Client: The binder covers a surface made mostly of loops, with a little helix and strand, on a bacterial HIT domain-containing protein. The binder itself is a helical minibinder of 91 residues.

Target: MNPTIEKFGWPATLIAEFTHWVVLLRPAQPTLGSLILAAKSDATAFGDLPAQAHAELKTVTAAIETALGKAVGYAKINYLMLMMVDPHVHFHVIPRYEGTRSAAGLTVADSGWPGQPDLGSAVKLDSELDNVKAWMKNCFDNEMK

Starting binder: SLEEFKNLSPEYQRLVEQVRSAINQAAIIADEGDDEDVERAIEKAQRLLDKLKEAAERGEGGSSADEQYSLQQLLARAEEALERVKERAAQ

Predicted structure:
């Protein structure tokens, strides 16, 4: 796994693995169910990913959107591709909703709705990580069957 | 909320978006685990937040009770968000 994936807590944060992508639980949750979608490639520009990685993205985003739709009933989904500090291609995946959502003992408001996601107000997962990860993995496993 | 944001004048809307963007930039740096530029990003966010506070104290952008209340709620949320970013960056 490239260094960017490791910085997002792989393998402890791993939700789902695909041929060219990994889906990680975002360590800080601006909304409940926030994820990192990271390419396994060492490419630092989106257009430099292998053609097969681009093709797989349809399957990967469908899985994400189905799982998060069931998990939190989002109204909109944001994909933010911001290689600011970590150079390898990745997205912050932020489900957007009005009010709050609750699961795995955690309640998180989308305090930025309907504007920009409020990344500053994110809830950092510490002791909750294992419970939230298990909950999110279950959402993905059911949709990938 | 959308209603709070819509209650603001265009000038306050612009300042609030600038503050939110700066806080989000600092949060990304803190959450990606690279501390080298996080202090500078936090300082920029703090400067923009202070600018918004000063504008609010001068009554710039309007004077309706709904606007003043909405701006106070948005300021309080921005202050709390920036404090959370500082806490995450210190870890």
């Amino acid at each position: 796994m490239n260094p960017t994936i490791e910085k997002f807590g792989w393998p402890a944060t791993l939700i789902a693995e695909f041929t060219h992508w990994v889906v990680l639980l975002r360590p800080a949750q601006p909304t409940l169910g926030s994820l990192i979608l990271a390419a396994k490639s060492d490419a630092t520009a989106f257009g430099d990913l292998p053609a097969q990685a681009h093709a797989e993205l349809k399957t990967v985003t469908a899985a994400i959107e189905t799982a998060l739709g069931k998990a939190v009933g989002y109204a909109k989904i944001n994909y933010l591709m911001l290689m600011m500090v970590d150079p390898h291609v990745h997205f912050h995946v932020i489900p957007r909703y009005e009010g709050t959502r609750s699961a795995a003992g955690l309640t998180v408001a989308d305090s930025g709705w309907p504007g920009q996601p409020d990344l500053g107000s994110a809830v950092k997962l510490d002791s909750e990580l294992d419970n939230v990860k298990a909950w999110m993995k279950n959402c993905f496993d059911n949709e990938m069957k | 909320s959308l209603e709070e944001f819509k209650n603001l004048s265009p000038e306050y809307q612009r300042l609030v978006e600038q503050v939110r963007s700066a806080i989000n930039q600092a949060a990304i740096i803190a959450d990606e685990g690279d501390d080298e530029d996080v202090e500078r990003a936090i300082e920029k966010a703090q400067r923009l937040l202070d600018k918004l506070k000063e504008a609010a104290e001068r009554g710039e952008g309007g004077s309706s009770a709904d606007e003043q209340y909405s701006l106070q709620q948005l300021l309080a949320r921005a202050e709390e968000a920036l404090e959370r970013v500082k806490e995450r960056a210190a870890q």

Consultant: Structures and binding effects here are all computed rather than measured, and may be mistaken. Each round makes one replacement in the reference, the best binder so far.

Client: What does N24Y do, in the binder's second helix?

Consultant: It is predicted to be strongly deleterious. N24 hydrogen-bonds to the backbone of target P117 and L119 and rests against L119. With tyrosine, no reliable binding arrangement emerges. The ring is probably too large to replace an amide lying so close to the target's main chain.

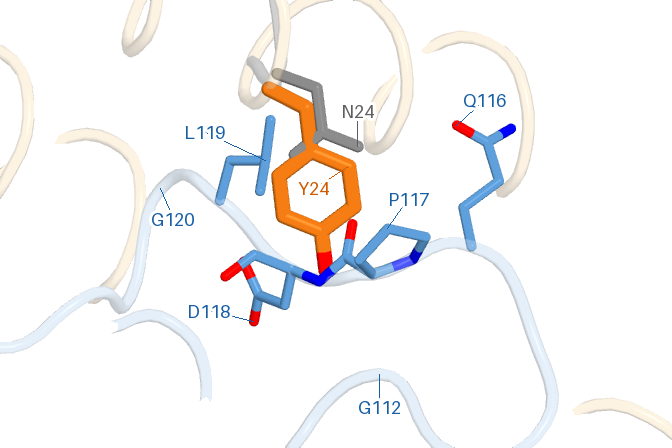
N24Y is overlaid on the earlier pose near target P117 and L119, with the old side chain gray, the new one orange and target residues blue. Here and below, any dashes link polar atoms that lie close in one sampled model; the text follows the consensus of the predictions, so the two can differ.

Client: And I28A, one turn along?

Consultant: This too is predicted to be highly deleterious. I28 lies against target M84 and L119, while the alanine variant has no dependable pose. A methyl group presumably cannot span those hydrophobic side chains.

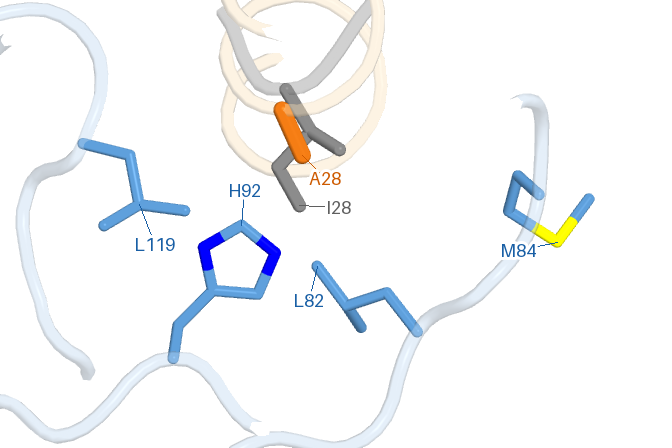
I28A is shown with target L82, M84, H92 and L119.

Client: What about L2A, in the first helix?

Consultant: L2A is predicted to be beneficial and joins the reference. Both leucine and alanine touch target P114, so the contacts leave the gain unexplained.

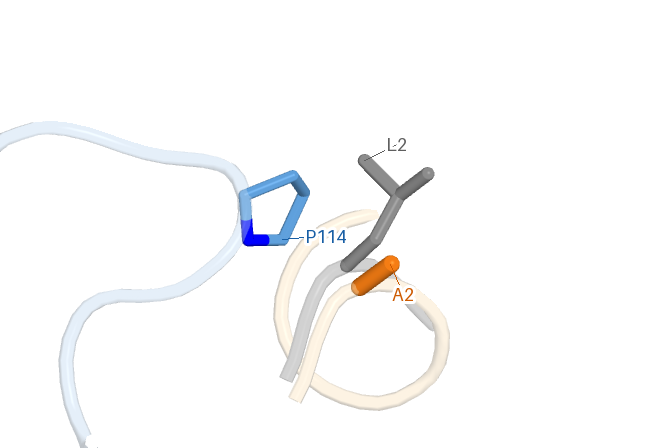
L2A appears beside target P114.

Client: How does S1M fare, at the N-terminus?

Consultant: The prediction is deleterious, so serine stays. S1 only grazes target W113 and P114. Methionine reaches target S111, but binder R88 loses its hydrogen bond to the backbone of target A122. The longer side chain may shift how the binder sits.

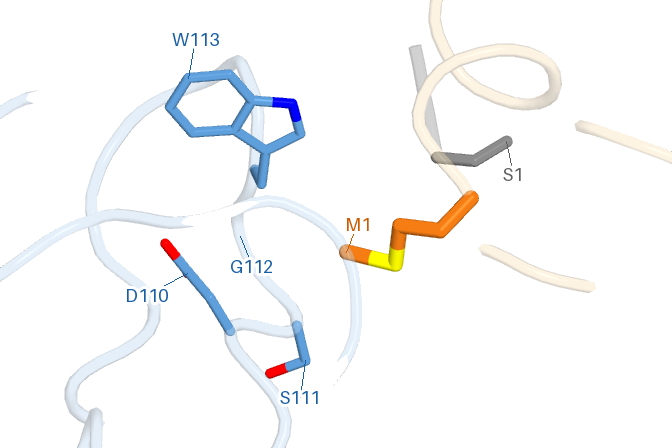
S1M is shown with target S111, G112 and W113.

Client: What happens with D31V, in the second helix?

Consultant: It is expected to be severely deleterious. D31 forms a salt bridge with target R26, and with valine the complex cannot be modelled confidently. Losing the charge may matter, as may putting a beta-branched residue into a helix.

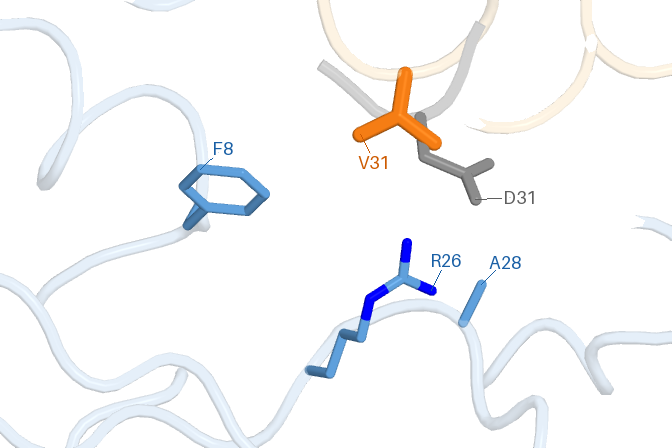
D31V is drawn with target F8, R26 and A28.

Client: And F5Y, in the first helix?

Consultant: Tyrosine is predicted to be beneficial, so the reference now carries L2A/F5Y. F5 has no consistent contact, whereas Y5 lies against target P114 and G115, and binder E17 gains backbone-mediated hydrogen bonds with target Q116. The slightly longer aromatic side chain seems to anchor this loop.

Meanwhile, binder S21 loses its bond to target Q116, binder I29 leaves target V85, and binder D31 loses its salt bridge. That bridge alone is therefore unlikely to explain the previous round.

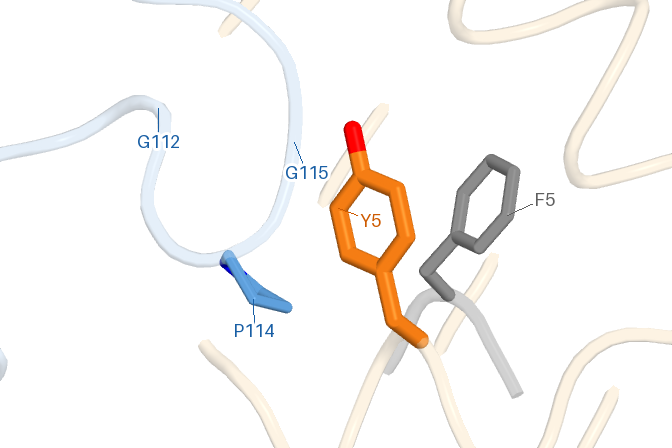
F5Y is shown next to target P114 and G115.

Client: What does Y5W do at the same position?

Consultant: It comes out neutral in the prediction, and tyrosine remains. Tryptophan keeps target P114 but loses G115, and binder E17 no longer bonds to the backbone of target Q116. New contacts from binder E32 to target D86 and binder R88 to target K124 may compensate.

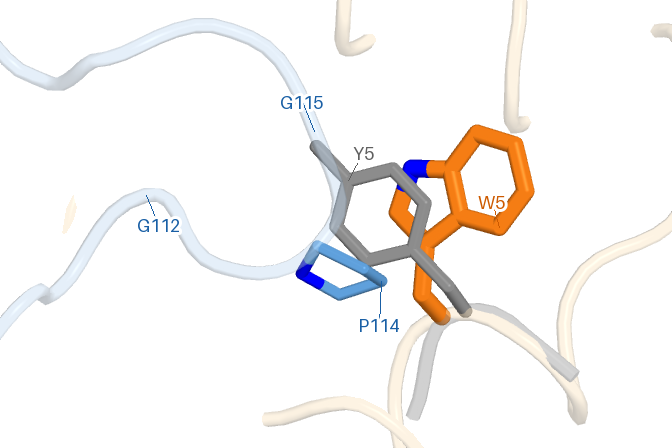
Y5W is drawn with target G112, P114 and G115.

Client: How about S21G, in the second helix?

Consultant: The predicted effect is neutral, so it is not adopted. Serine and glycine both just brush target Q116, suggesting that this side chain contributes little to the reference.

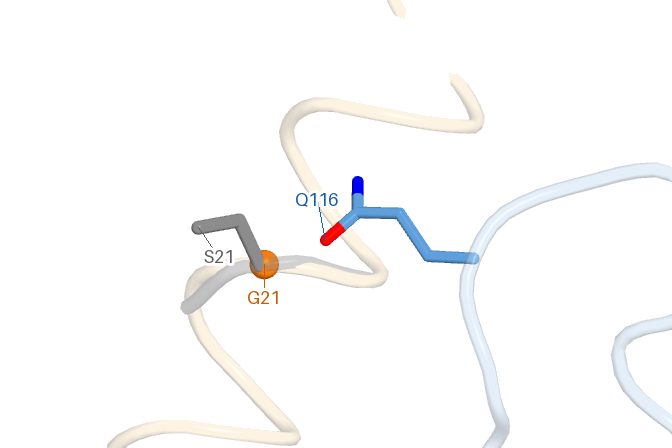
S21G appears beside target Q116.

Client: And E32F, farther along that helix?

Consultant: E32F is predicted to be deleterious. Binder E32 touches target F8 and V85, and its backbone bonds to target K7, although its charge sits near that of target D86. Phenylalanine removes the like-charge pairing and keeps K7 and F8, but trades V85 for target R26 and P27.

Binder I28 picks up target V85, yet binder Q25, I28 and I29 all lose target M84. The ring may be levering the helix off that methionine.

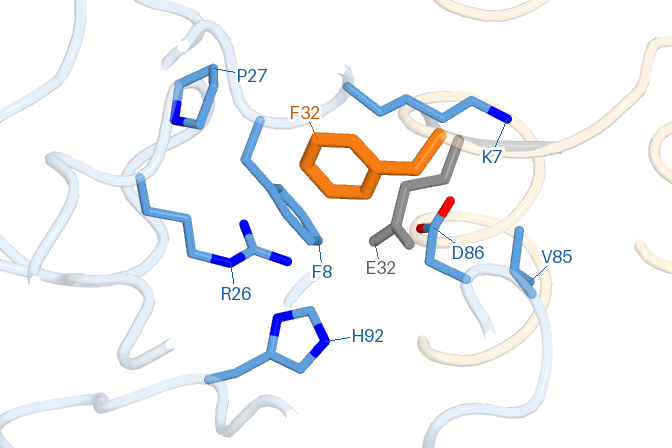
E32F is shown with target F8, R26, P27, V85 and D86.

Client: What about R20E, also in the second helix?

Consultant: That is computed to be strongly deleterious. R20 lies along target Q116 and D118, whereas glutamate scarcely reaches Q116, plausibly being shorter and repelled by D118. Binder Y5 also loses target P114, and binder E17 loses its backbone-mediated bonds with Q116. The salt bridge from binder D31 to target R26 returns without rescuing the design.

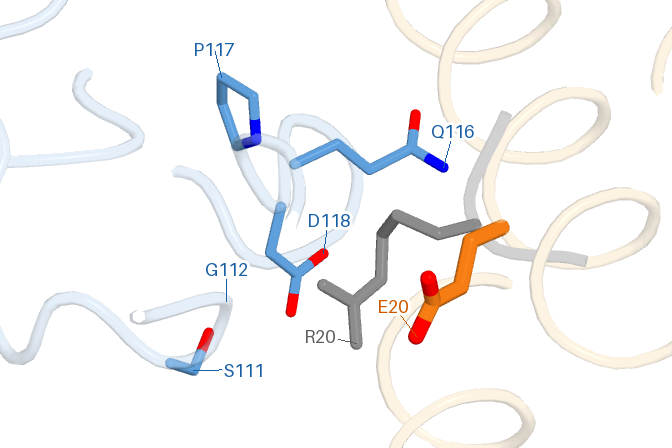
R20E is drawn with target Q116, P117 and D118.

Client: How does E17L do, a turn earlier?

Consultant: Leucine is predicted to be deleterious. E17 rests on target G115 and hydrogen-bonds with both the side chain and backbone of Q116. Leucine, with no polar tip, makes no lasting contact. Binder Y5 loses target P114 and binder E32 loses target K7. Binder I28 gains target L82 and H92, and binder I29 gains target V85, but this apparently cannot replace the polar network.

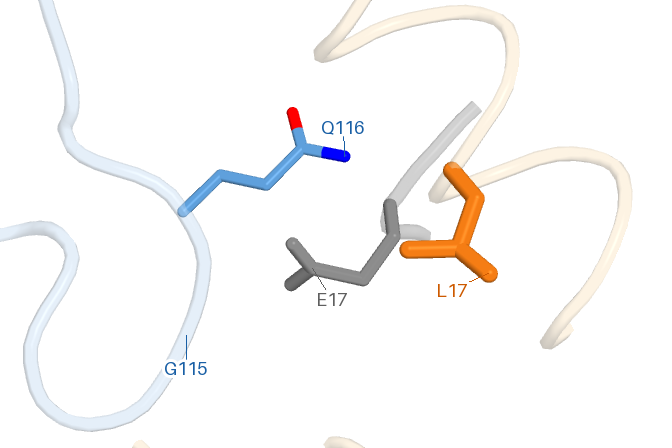
E17L is shown beside target G115 and Q116.

Client: And E32Y?

Consultant: The model makes it highly deleterious. Tyrosine retains glutamate's contacts with target K7 and F8 but gives up target V85, which binder I29 now touches. Again binder Q25, I28 and I29 come off target M84. Both rings tried here thus seem to cost more in packing than they recover by removing the charge.

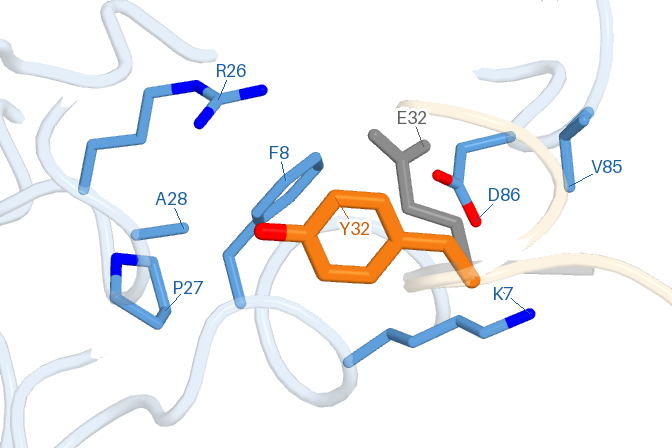
E32Y is drawn with target K7, F8, V85 and D86.

Client: What does A27L do, in the same helix?

Consultant: A27L is predicted to be severely deleterious. Alanine sits against target L119, and leucine leaves no trustworthy pose. There is probably room for little more than a methyl group, however well two leucines match chemically.

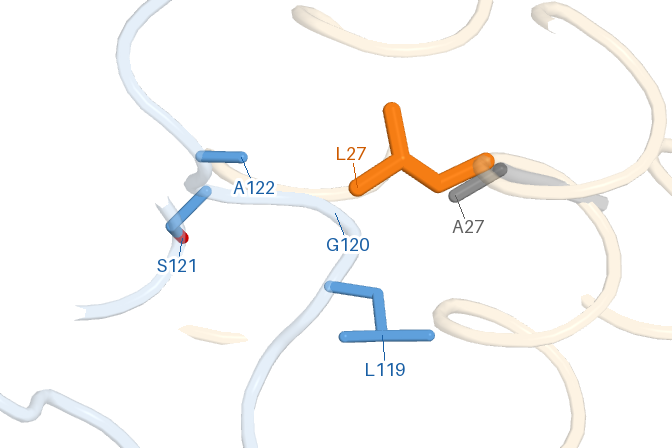
A27L is overlaid on the earlier pose near target L119, G120 and S121.

Client: What about Y5Q?

Consultant: Glutamine is expected to be deleterious. It gives up tyrosine's packing on target P114 and only skims G115. The changes elsewhere reverse those of F5Y: binder E17 loses its backbone-mediated bonds, while binder S21, I29 and D31 regain their old partners. Taken together, the variants suggest this position needs a ring long enough to reach the proline.

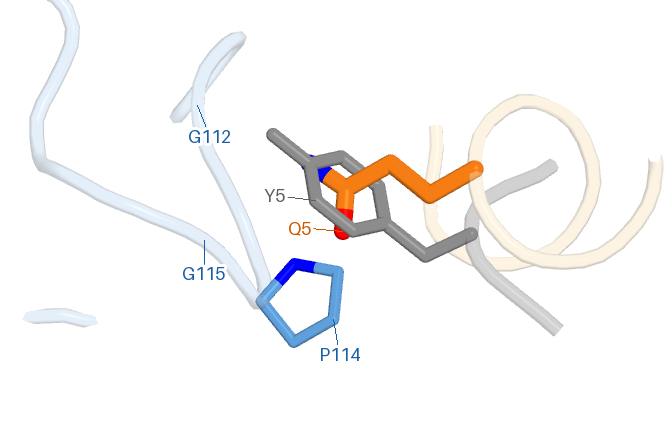
Y5Q is shown with target G112, P114 and G115.

Client: And A81S, in the fourth helix?

Consultant: It is predicted to be beneficial, making the reference L2A/F5Y/A81S. Alanine simply touches target G120. Serine keeps that contact and adds hydrogen bonds to target D118 and the backbone of S121, while binder E32 gains contact with target D86. A small hydroxyl likely satisfies the loop's polar groups without crowding it.

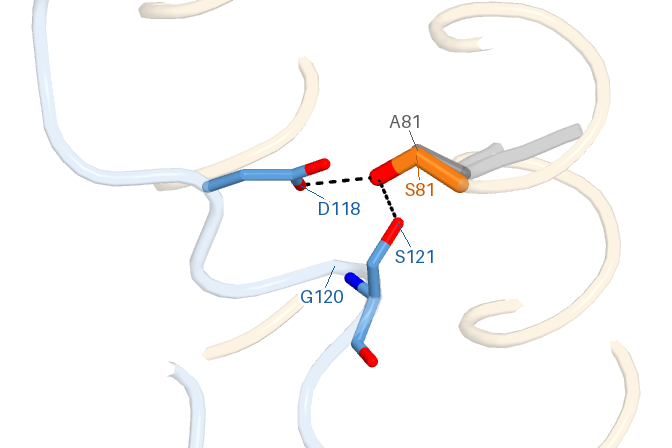
A81S is drawn with target D118, G120 and S121.

Client: How does K6R fare, in the first helix?

Consultant: Neutral is the prediction, and lysine stays. Neither side chain engages the target consistently, and the positive charge is preserved.

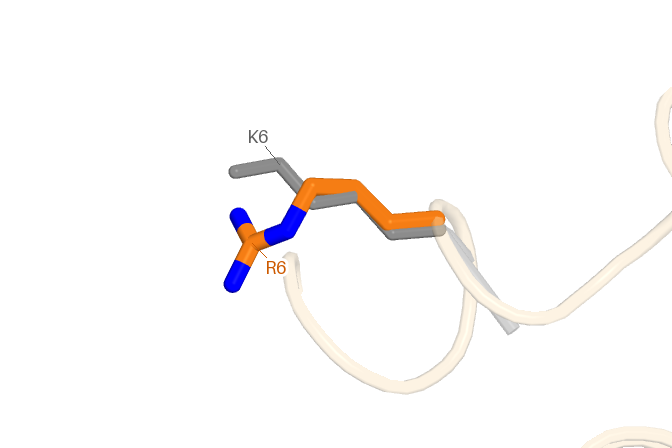
K6R is shown with no target residue close enough to draw.

Client: And D35T, in the third helix?

Consultant: It is also predicted to be neutral and is not carried forward. Aspartate and threonine both lack a stable target contact, so the charge here seems to matter little.

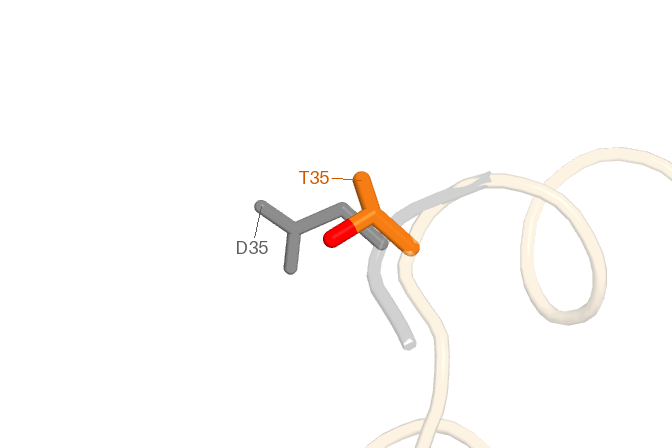
D35T appears without any target residue in drawing range.

Client: What happens with R84V, in the fourth helix?

Consultant: The replacement is predicted to be deleterious. Arginine lies against target S121, and valine touches both S121 and G120, so the contacts do not account for the decline. Valine's weaker preference for helices is one possibility.

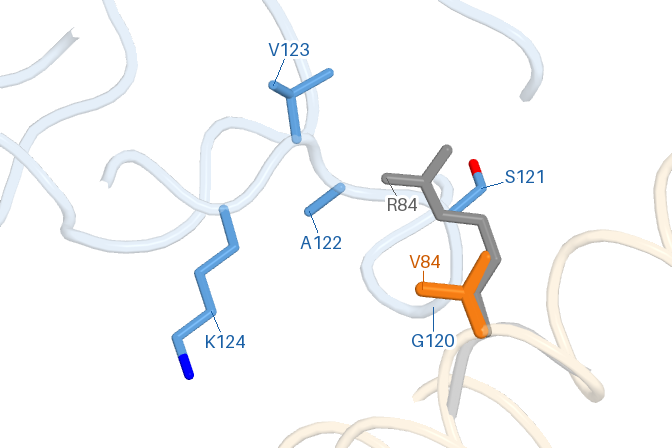
R84V is shown with target G120, S121 and A122.

Client: And E17D?

Consultant: Aspartate is computed to be deleterious. It keeps the charge but hardly reaches target Q116, losing glutamate's hydrogen bonds and its contact with G115. Binder Y5 also leaves target P114 and G115, and binder S1 loses a main-chain bond with target W113. Alongside E17L, this suggests the position needs both length and a polar tip.

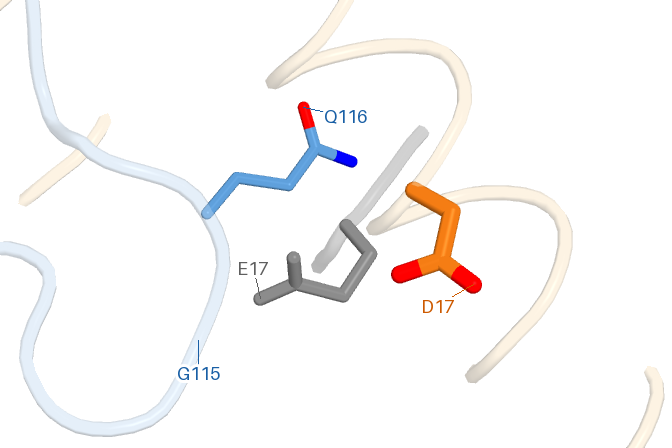
E17D is drawn beside target G115 and Q116.

Client: Which design comes out best overall?

Consultant: L2A/F5Y/A81S, which has a confidently modelled interface and is predicted to be far better than the start.

Final binder: SAEEYKNLSPEYQRLVEQVRSAINQAAIIADEGDDEDVERAIEKAQRLLDKLKEAAERGEGGSSADEQYSLQQLLARAEESLERVKERAAQ

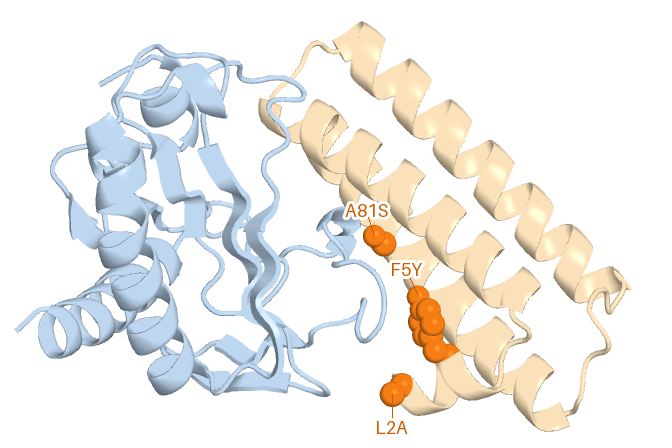
The final complex shows the target in pale blue and the binder in pale orange, with side chains that differ from the start as orange spheres.

Client: So what does this target want from a binder?

Consultant: The predictions favor close complementarity along the target's P114 to S121 stretch. On the binder, that means tyrosine or tryptophan at 5 against target P114, glutamate at 17 for Q116, and arginine at 20, which forms a salt bridge with D118 in the final design. Binder N24 and S81 supply compact hydrogen-bonding groups for the target's backbone, supported by binder R84 and R88.

They also favor a snug hydrophobic center, with binder A27 against target L119 and binder I28 spanning target L119 and M84. Binder D31 and E32 are best kept, and alanine is preferred to leucine at 2, while the replacements tried at 6, 21 and 35 make little difference.

On the binder, the predictions argue against bulk at 24 and 27, the aromatic rings tried at 32, a shortened side chain at 17 or 28, and negative charge at 20. They also disfavor methionine at 1, glutamine at 5, leucine at 17, and valine at 31 or 84.